Nanobody variants against an Actinomycetota DNA-binding protein

The target is a DNA-binding protein from Actinomycetota.

Target sequence: MSDKKTIRTCVGCNKKEEKNKLIRIIQQNGELLIDHKNLLGSRGANLHKSLDCLNWAIKTKAFHKALKFSGALNTSQVLNEFSSEVP

Starting nanobody, numbered sequentially along the chain: QVQLVESGGGLVQPGGSLRLSCAASGFTFSRRFMSWVRQAPGEGFEWVSSIFRDGDTLDGDSAKGRFTTSRDDAKNTLYLQMSNLQPEDTGVYYCATNDDDSYKFGYDSWGQGTQVTVSS

Computed backbone of the complex, before any changes:
């Protein structure tokens, strides 16, 4: 089996992209986290590895929409990861 | 050629205030998302705040209630007004930005930084 044609939309810029070029963002207890394994059962949002895409998604509340979450979301952990050169 | 030049850092006592500036050139500043990032001695980078082209801001936990980020598009200048500074705010403060098509962690353009030292 192959997933080479799996396409997702980045919630930041709304452009379509191959799934393997995107990261998956989840929430747990109101904390935004990167799902590095991409195997968790939580609802996820797809995003380019781009601080611009992350910040735009935060500003437009795209994570609330994609994750169907209505509470406060803490973004500091994800923003810190995106601001360093080392994932 | 993107150029970012920070200024306004210095030595202050705890509880003090500083206003940082970032002079930008070589790109259309008014269309660019801009950020402040800092690095404490021996630590990695910490995102401080960001500002959208329309002036809306995102503040990190360390900045909320103490720091105000603003921009003056007529002067191509980004500002960070810092108040109630504490020793843990010591570090080098950078302004930074990305090309919209850059799909990687980090920023592709950085200033050289300005040192902020908070010490009694």
């Amino acid at each position: 089996m192959s997933d080479k044609k799996t396409i997702r939309t980045c919630v930041g810029c709304n452009k379509k992209e191959e799934k393997n070029k995107l990261i998956r963002i989840i929430q747990q207890n109101g904390e935004l986290l990167i799902d590095h394994k991409n195997l968790l059962g939580s609802r996820g949002a797809n995003l380019h590895k781009s601080l611009d895409c992350l910040n735009w998604a935060i500003k437009t509340k795209a994570f609330h929409k994609a994750l169907k979450f209505s509470g406060a979301l803490n973004t500091s952990q994800v923003l810190n990861e995106f601001s360093s050169e080392v994932p | 050629q993107v150029q970012l030049v920070e200024s306004g850092g210095g030595l202050v006592q705890p509880g003090g205030s500083l206003r940082l500036s970032c002079a930008a050139s070589g790109f259309t500043f008014s269309r660019r998302f801009m950020s402040w990032v800092r690095q404490a001695p021996g630590e990695g980078f910490e995102w401080v705040s960001s500002i959208f082209r329309d002036g809306d801001t995102l503040d990190g936990d360390s900045a909320k209630g103490r720091f105000t980020t603003s921009r003056d598009d007529a002067k191509n200048t980004l500002y960070l007004q810092m108040s109630n500074l504490q020793p843990e705010d010591t570090g080098v403060y950078y302004c930074a930005t990305n090309d919209d098509d850059s799909y990687k962690f980090g920023y592709d353009s950085w200033g050289q930084g300005t040192q902020v030292t908070v010490s009694s």

Every structure and binding outcome here is computed, and nothing has been measured.

The first variant has isoleucine in place of Phe29, serine in place of Asp56 and leucine in place of Lys104. Phe29 has no steady contact, Asp56 forms a salt bridge with target Lys59, and Lys104 hydrogen-bonds to target Lys49, backbone to backbone. Should these mutations be adopted, the target is predicted to be held far more weakly. No reliable pose emerges. Losing the salt bridge may contribute, and the starting design remains the running best.

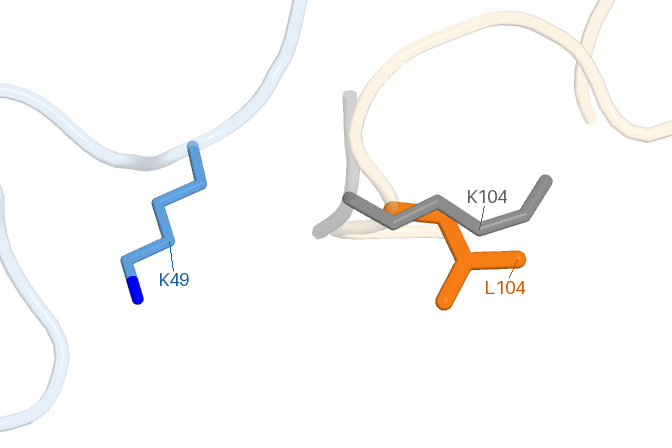
Leucine in place of Lys104 beside target Lys49, with the old side chain gray, the new one orange and target residues blue. Dashes in these pictures mark polar contacts in a single prediction; the text goes by what most predictions agree on, which may be fewer bonds.

Next come tyrosine in place of Phe33, leucine in place of Ser50 and tyrosine in place of Phe105. Phe33 rests on target Asn55, Ser50 has no lasting contact, and Phe105 lies against target Lys49 and Phe82. This binder should, by prediction, bind far less avidly than the running best. Its placement is uncertain. Added hydroxyls may be costly to bury, or leucine may crowd its neighbors.

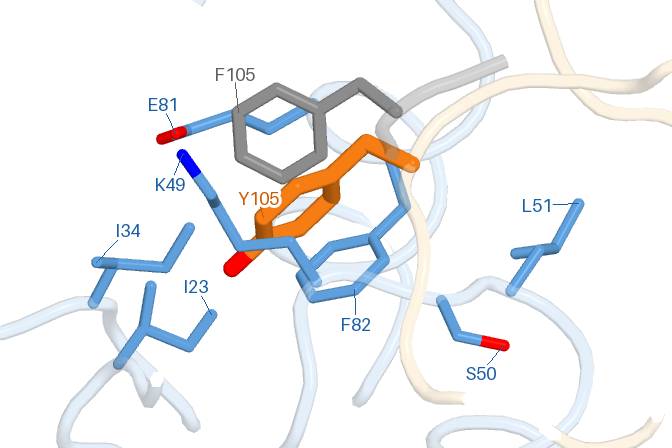
Tyrosine in place of Phe105, overlaid on the earlier pose near target Ile23, Ile34, Lys49 and Phe82.

Another variant has tyrosine in place of Ser50, aspartate in place of Phe52 and glutamine in place of Gly106. Ser50 makes no steady contact, Phe52 covers target Asn55 and Lys59, and Gly106 shares a backbone hydrogen bond with target Phe82. Once these are made, the binder is expected to grip far more loosely. The complex is poorly defined, perhaps partly because aspartate cannot supply the ring's packing surface.

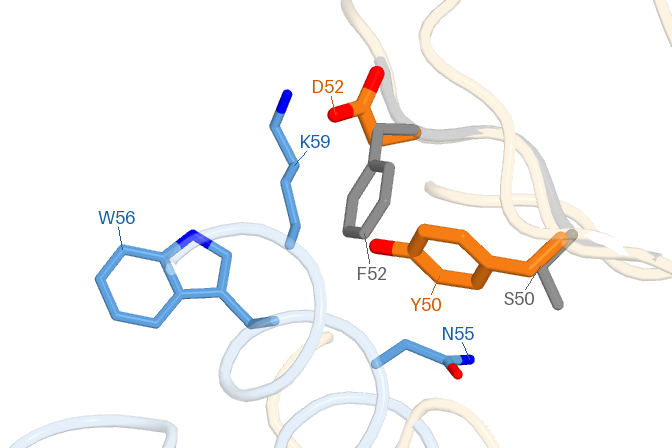
Aspartate in place of Phe52 and tyrosine in place of Ser50, overlaid on the earlier pose near target Asn55, Trp56 and Lys59.

Threonine in place of Ser102 changes a residue that only grazes target Lys49 and Ser50. The computed result for binding is approximate parity with the running best. Threonine just brushes target Ser50, so its extra methyl apparently finds little to do. The starting design stays.

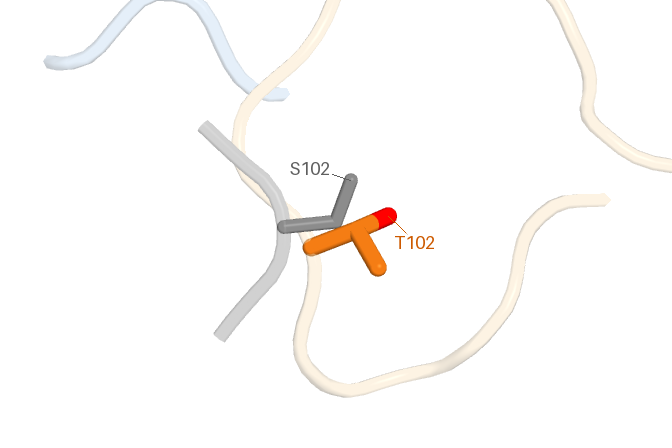
Threonine in place of Ser102, with no target residue close enough to draw.

Tryptophan in place of Phe52 comes with serine in place of Leu58 and valine in place of Phe105. Phe52 meets target Asn55 and Lys59, Leu58 meets target Ile58, and Phe105 meets target Lys49 and Phe82. With these adopted, the predicted hold is far weaker. The model cannot settle on an arrangement, plausibly because two hydrophobic side chains shrink at once.

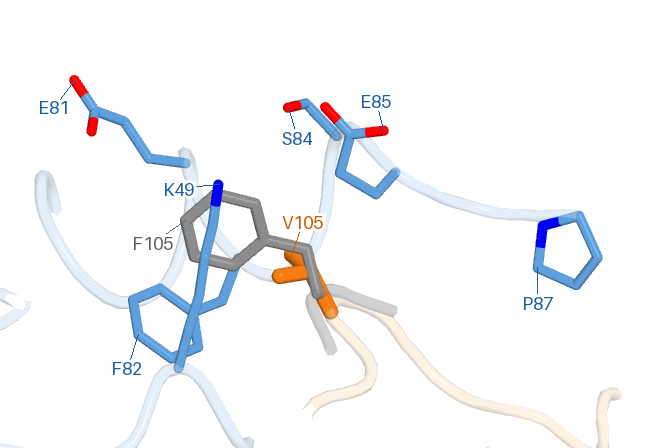
Valine in place of Phe105, near target Lys49, Phe82 and Glu85.

The next variant combines threonine in place of Ser102, histidine in place of Lys104 and tryptophan in place of Phe105. Ser102 skims target Lys49 and Ser50, Lys104 pairs with the backbone of target Lys49, and Phe105 sits on target Lys49 and Phe82. This binder is expected to bind more avidly, and becomes the running best.

Thr102 gains a backbone hydrogen bond to target Ser50, and His104 keeps the backbone pairing. Trp105 retains the old contacts and reaches target Ile23, Ile34 and Glu85. Binder Val37 now meets target Ser83, and binder Tyr107 meets target Phe82. The larger ring filling a hydrophobic patch is an attractive explanation, though it is not tested alone.

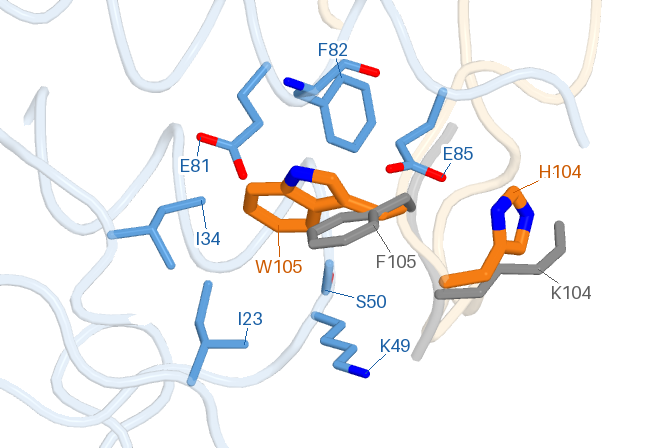
Tryptophan in place of Phe105 and histidine in place of Lys104, near target Ile23, Ile34, Lys49 and Phe82.

Phenylalanine in place of Gly106 alters a position that now only brushes target Phe82 and Glu85. Once it is made, the modelled grip is tighter, and this variant becomes the running best. The ring lies against target Glu85 and Pro87, probably adding useful packing near the chain's end, even though binder Asp101 now sits close to the like-charged target Asp52.

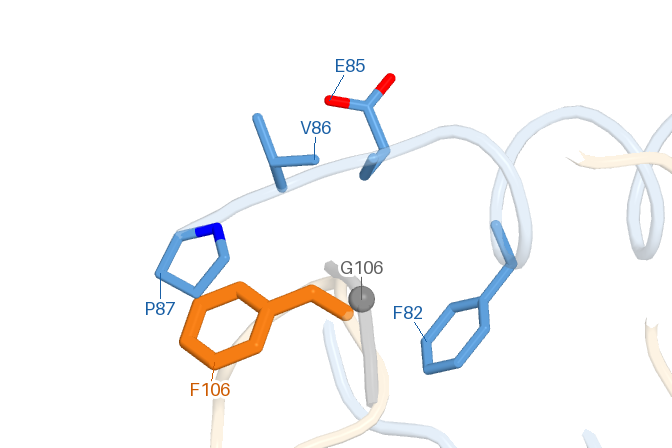
Phenylalanine in place of Gly106, near target Phe82, Glu85 and Pro87.

Arginine in place of Asn98 changes a residue resting on target Leu51. The computed result is a large loss of binding relative to the running best. No dependable complex forms. A long, charged side chain may not fit beside that leucine.

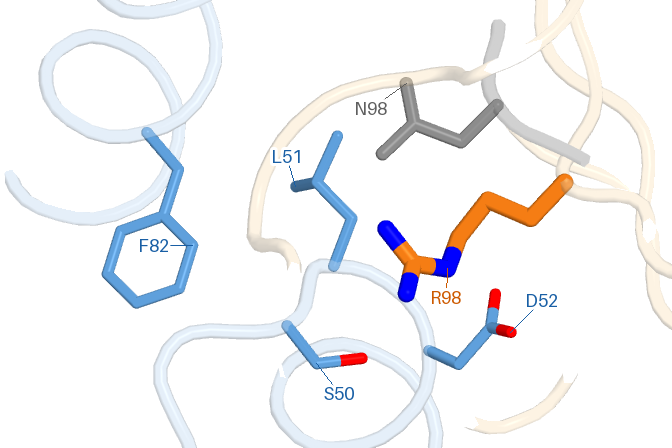
Arginine in place of Asn98, near target Leu51, Asp52 and Phe82.

Isoleucine in place of Asn98 alters the same contact with target Leu51. Should it be adopted, the target is predicted to be held far more weakly. The pose is again unresolved. Since charged and hydrophobic replacements both fare badly, asparagine's compact shape or its support of the CDR3 loop may be what matters.

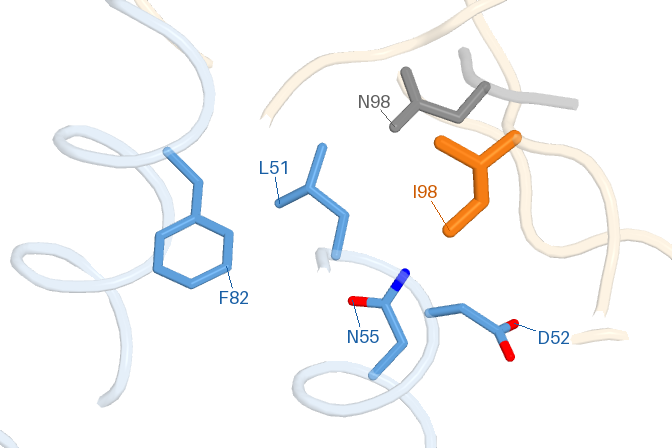
Isoleucine in place of Asn98, near target Leu51, Asn55 and Phe82.

Isoleucine in place of Phe106 swaps out the ring lying on target Glu85 and Pro87. This binder should bind far less avidly in the model, which finds no convincing placement. Glycine and phenylalanine both work here, so branching next to the backbone may be the trouble.

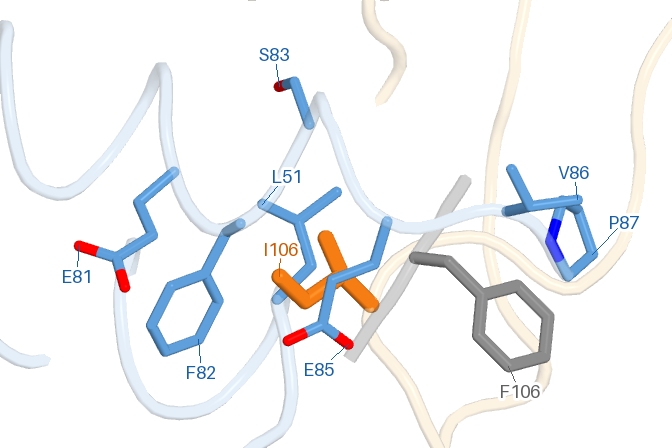
Isoleucine in place of Phe106, near target Phe82, Glu85 and Pro87.

Methionine in place of Phe33, tyrosine in place of Thr102 and methionine in place of Tyr107 come together. Phe33 touches target Leu51 and Asn55, and Thr102 has a backbone hydrogen bond to target Ser50. Tyr107 contacts target Leu51, Phe82 and Ser83, hydrogen-bonding to the last. With these made, the predicted grip is far looser. The interface is undefined, possibly because both rings flanking target Leu51 are gone.

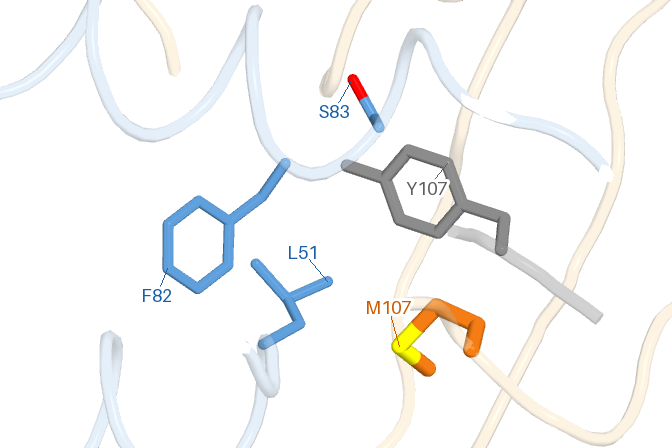
Methionine in place of Tyr107, near target Leu51, Phe82 and Ser83.

Another variant has glycine in place of Asp59, arginine in place of Thr102 and arginine in place of Tyr107. Asp59 grazes target Ser76, Thr102 bonds to target Ser50, and Tyr107 covers target Leu51, Phe82 and Ser83. The computed result is a large loss of binding, without a trustworthy pose. Placing a charge against target Leu51 and Phe82 is one plausible cause.

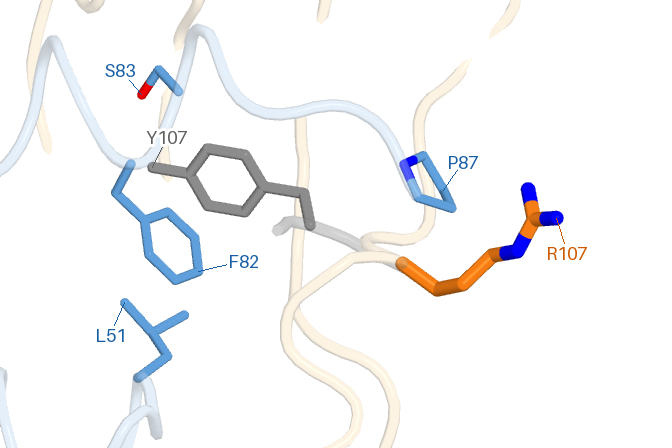
Arginine in place of Tyr107, overlaid on the earlier pose near target Leu51, Phe82 and Ser83.

Tryptophan in place of Phe52 is joined by tyrosine in place of Asp56 and methionine in place of Phe106. Phe52 spans target Asn55, Ile58 and Lys59, Asp56 pairs with that lysine, and Phe106 rests on target Glu85 and Pro87. With these adopted, the expected hold is far weaker. The binder finds no clear seat. Extra bulk and a lost salt bridge around target Lys59 may both count.

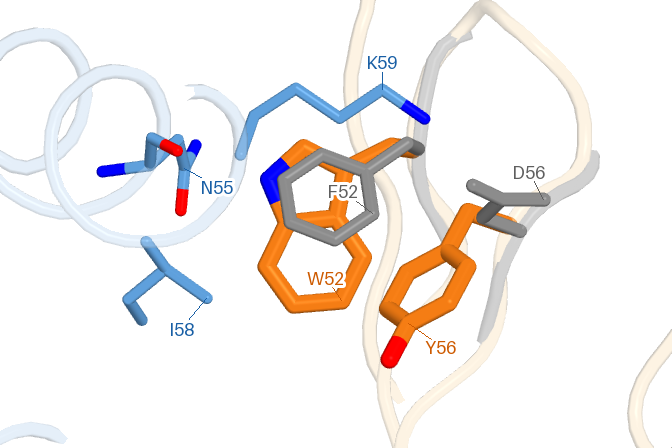
Tryptophan in place of Phe52 and tyrosine in place of Asp56, overlaid on the earlier pose near target Asn55, Ile58 and Lys59.

Next are serine in place of Asp101, phenylalanine in place of Tyr103 and histidine in place of Tyr107. Asp101 has a backbone hydrogen bond to target Asp52 despite their like charges. Tyr103 lies on target His48 and Ser50, and Tyr107 on target Leu51, Phe82 and Ser83. This binder is predicted to bind far less avidly, and its orientation is uncertain. Any relief of repulsion seems outweighed, perhaps by the smaller, more polar ring at 107.

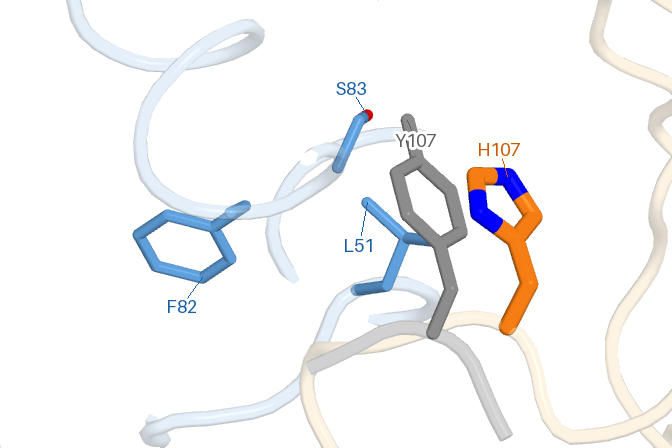
Histidine in place of Tyr107, near target Leu51, Phe82 and Ser83.

Isoleucine in place of Phe29, this time alone, changes a residue with no steady target contact. Once it is made, the modelled grip is about as tight as before. Isoleucine also stays clear of the target, which likely explains the tie, although binder Asp61 gains a backbone hydrogen bond to target Ser76. The running best is unchanged.

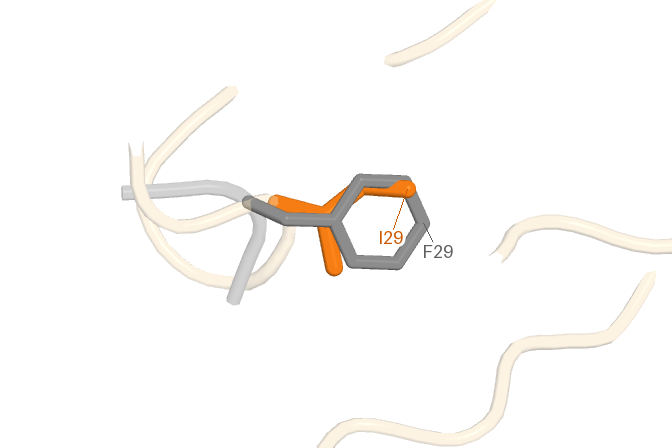
Isoleucine in place of Phe29, with no target residue close enough to draw.

Asparagine in place of Asp100 accompanies glutamate in place of Trp105 and methionine in place of Phe106. Asp100 is near the like-charged target Asp52, and Phe106 touches target Glu85 and Pro87. Trp105 nestles among target Ile23, Ile34, Lys49, Leu54, Val78 and Phe82. The computed result is a large loss of binding, with no settled complex. A carboxylate in that mostly hydrophobic pocket is the leading suspect.

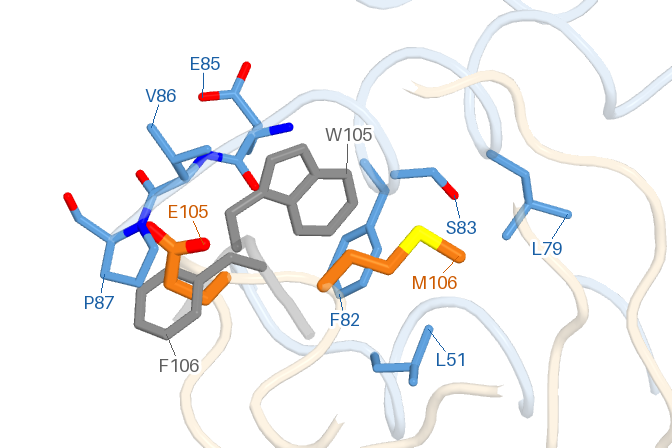
Glutamate in place of Trp105 and methionine in place of Phe106, overlaid on the earlier pose near target Phe82, Glu85 and Pro87.

Isoleucine in place of Phe29 now comes with glutamate in place of Asp100 and glycine in place of Phe106. Phe29 has no steady contact, Asp100 neighbors target Asp52, and Phe106 lies on target Glu85 and Pro87. Should these be adopted, the target is predicted to be held more tightly, so all three enter the running best.

Ile29 remains clear of the target, Glu100 only brushes target Asp52, and Gly106 skims target Phe82, Glu85 and Pro87. Binder Arg53 gains a salt bridge with target Asp52, binder Phe45 meets target Ser83, and binder Asp61 adds a backbone hydrogen bond to target Ser76. Binder Trp47 loses its packing against target Asn80, and binder Tyr107 its hydrogen bond to target Ser83. A better charge arrangement around target Asp52 may outweigh the missing ring, but no single mutation can be credited.

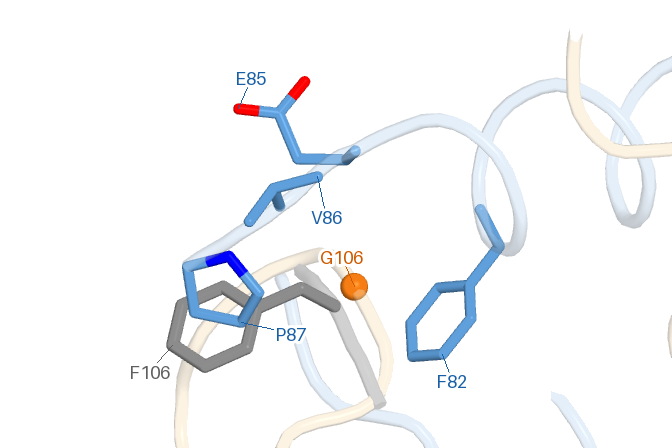
Glycine in place of Phe106, near target Phe82, Glu85 and Pro87.

Tryptophan in place of Phe52 is combined with asparagine in place of Asp99 and tryptophan in place of Gly106. Phe52 covers target Asn55, Ile58 and Lys59, Asp99 grazes target Asp52, and Gly106 lightly meets target Phe82, Glu85 and Pro87. This binder is expected to bind far less avidly, and no credible pose appears. Either tryptophan could be too bulky. Every variant with tryptophan at 52 fares badly, though always alongside other mutations.

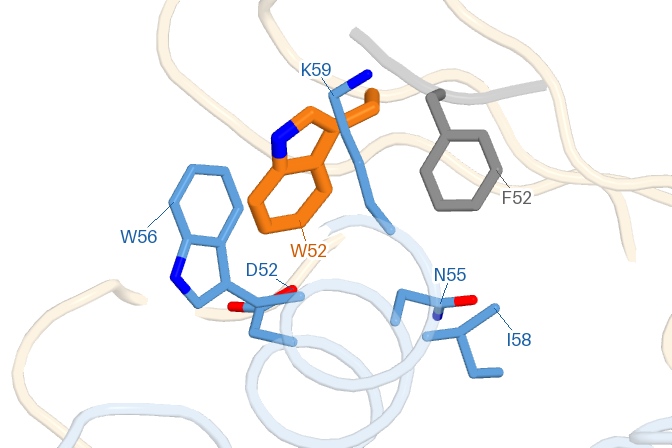
Tryptophan in place of Phe52, near target Asn55, Ile58 and Lys59.

The overall best carries Ile29, Glu100, Thr102, His104 and Trp105, with position 106 back at glycine. Its modelled interface is confident, and its predicted binding is far better than the starting design's.

Final sequence: QVQLVESGGGLVQPGGSLRLSCAASGFTISRRFMSWVRQAPGEGFEWVSSIFRDGDTLDGDSAKGRFTTSRDDAKNTLYLQMSNLQPEDTGVYYCATNDEDTYHWGYDSWGQGTQVTVSS

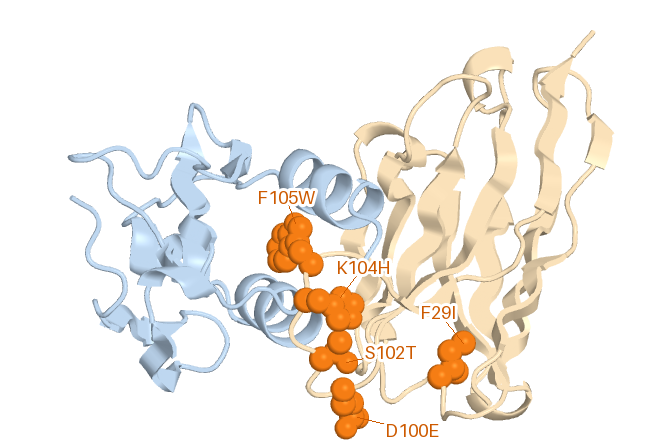
The final complex, with the target pale blue, the binder pale orange and side chains that differ from the start as orange spheres.

For this target, the predictions favor an aromatic-rich CDR3. Binder Trp105 fills the pocket lined by target Ile23, Ile34, Leu47, Leu54, Val78 and Phe82, while binder Tyr107 and Phe33 flank target Leu51 and compact Asn98 rests against it. Binder residues 101, 102 and 104 make backbone hydrogen bonds along target Asp52, Ser50 and Lys49, with binder Tyr103 against target His48.

Around target Asn55, Ile58 and Lys59, the favored binder has Phe52 and Leu58 for packing and Asp54 and Asp56 for salt bridges. Binder Arg53 answers the charge of target Asp52. Framework residues Val37, Phe45, Trp47 and Asp61, never varied here, hold the target's stretch from Asn74 to Ser84.

The clearest things to avoid, from single mutations, are arginine or isoleucine at binder position 98 and isoleucine at 106, where glycine or phenylalanine serves. Combined mutations argue more tentatively against small or charged residues at 105, replacing Phe52 or Tyr107, and giving up the acid at 56.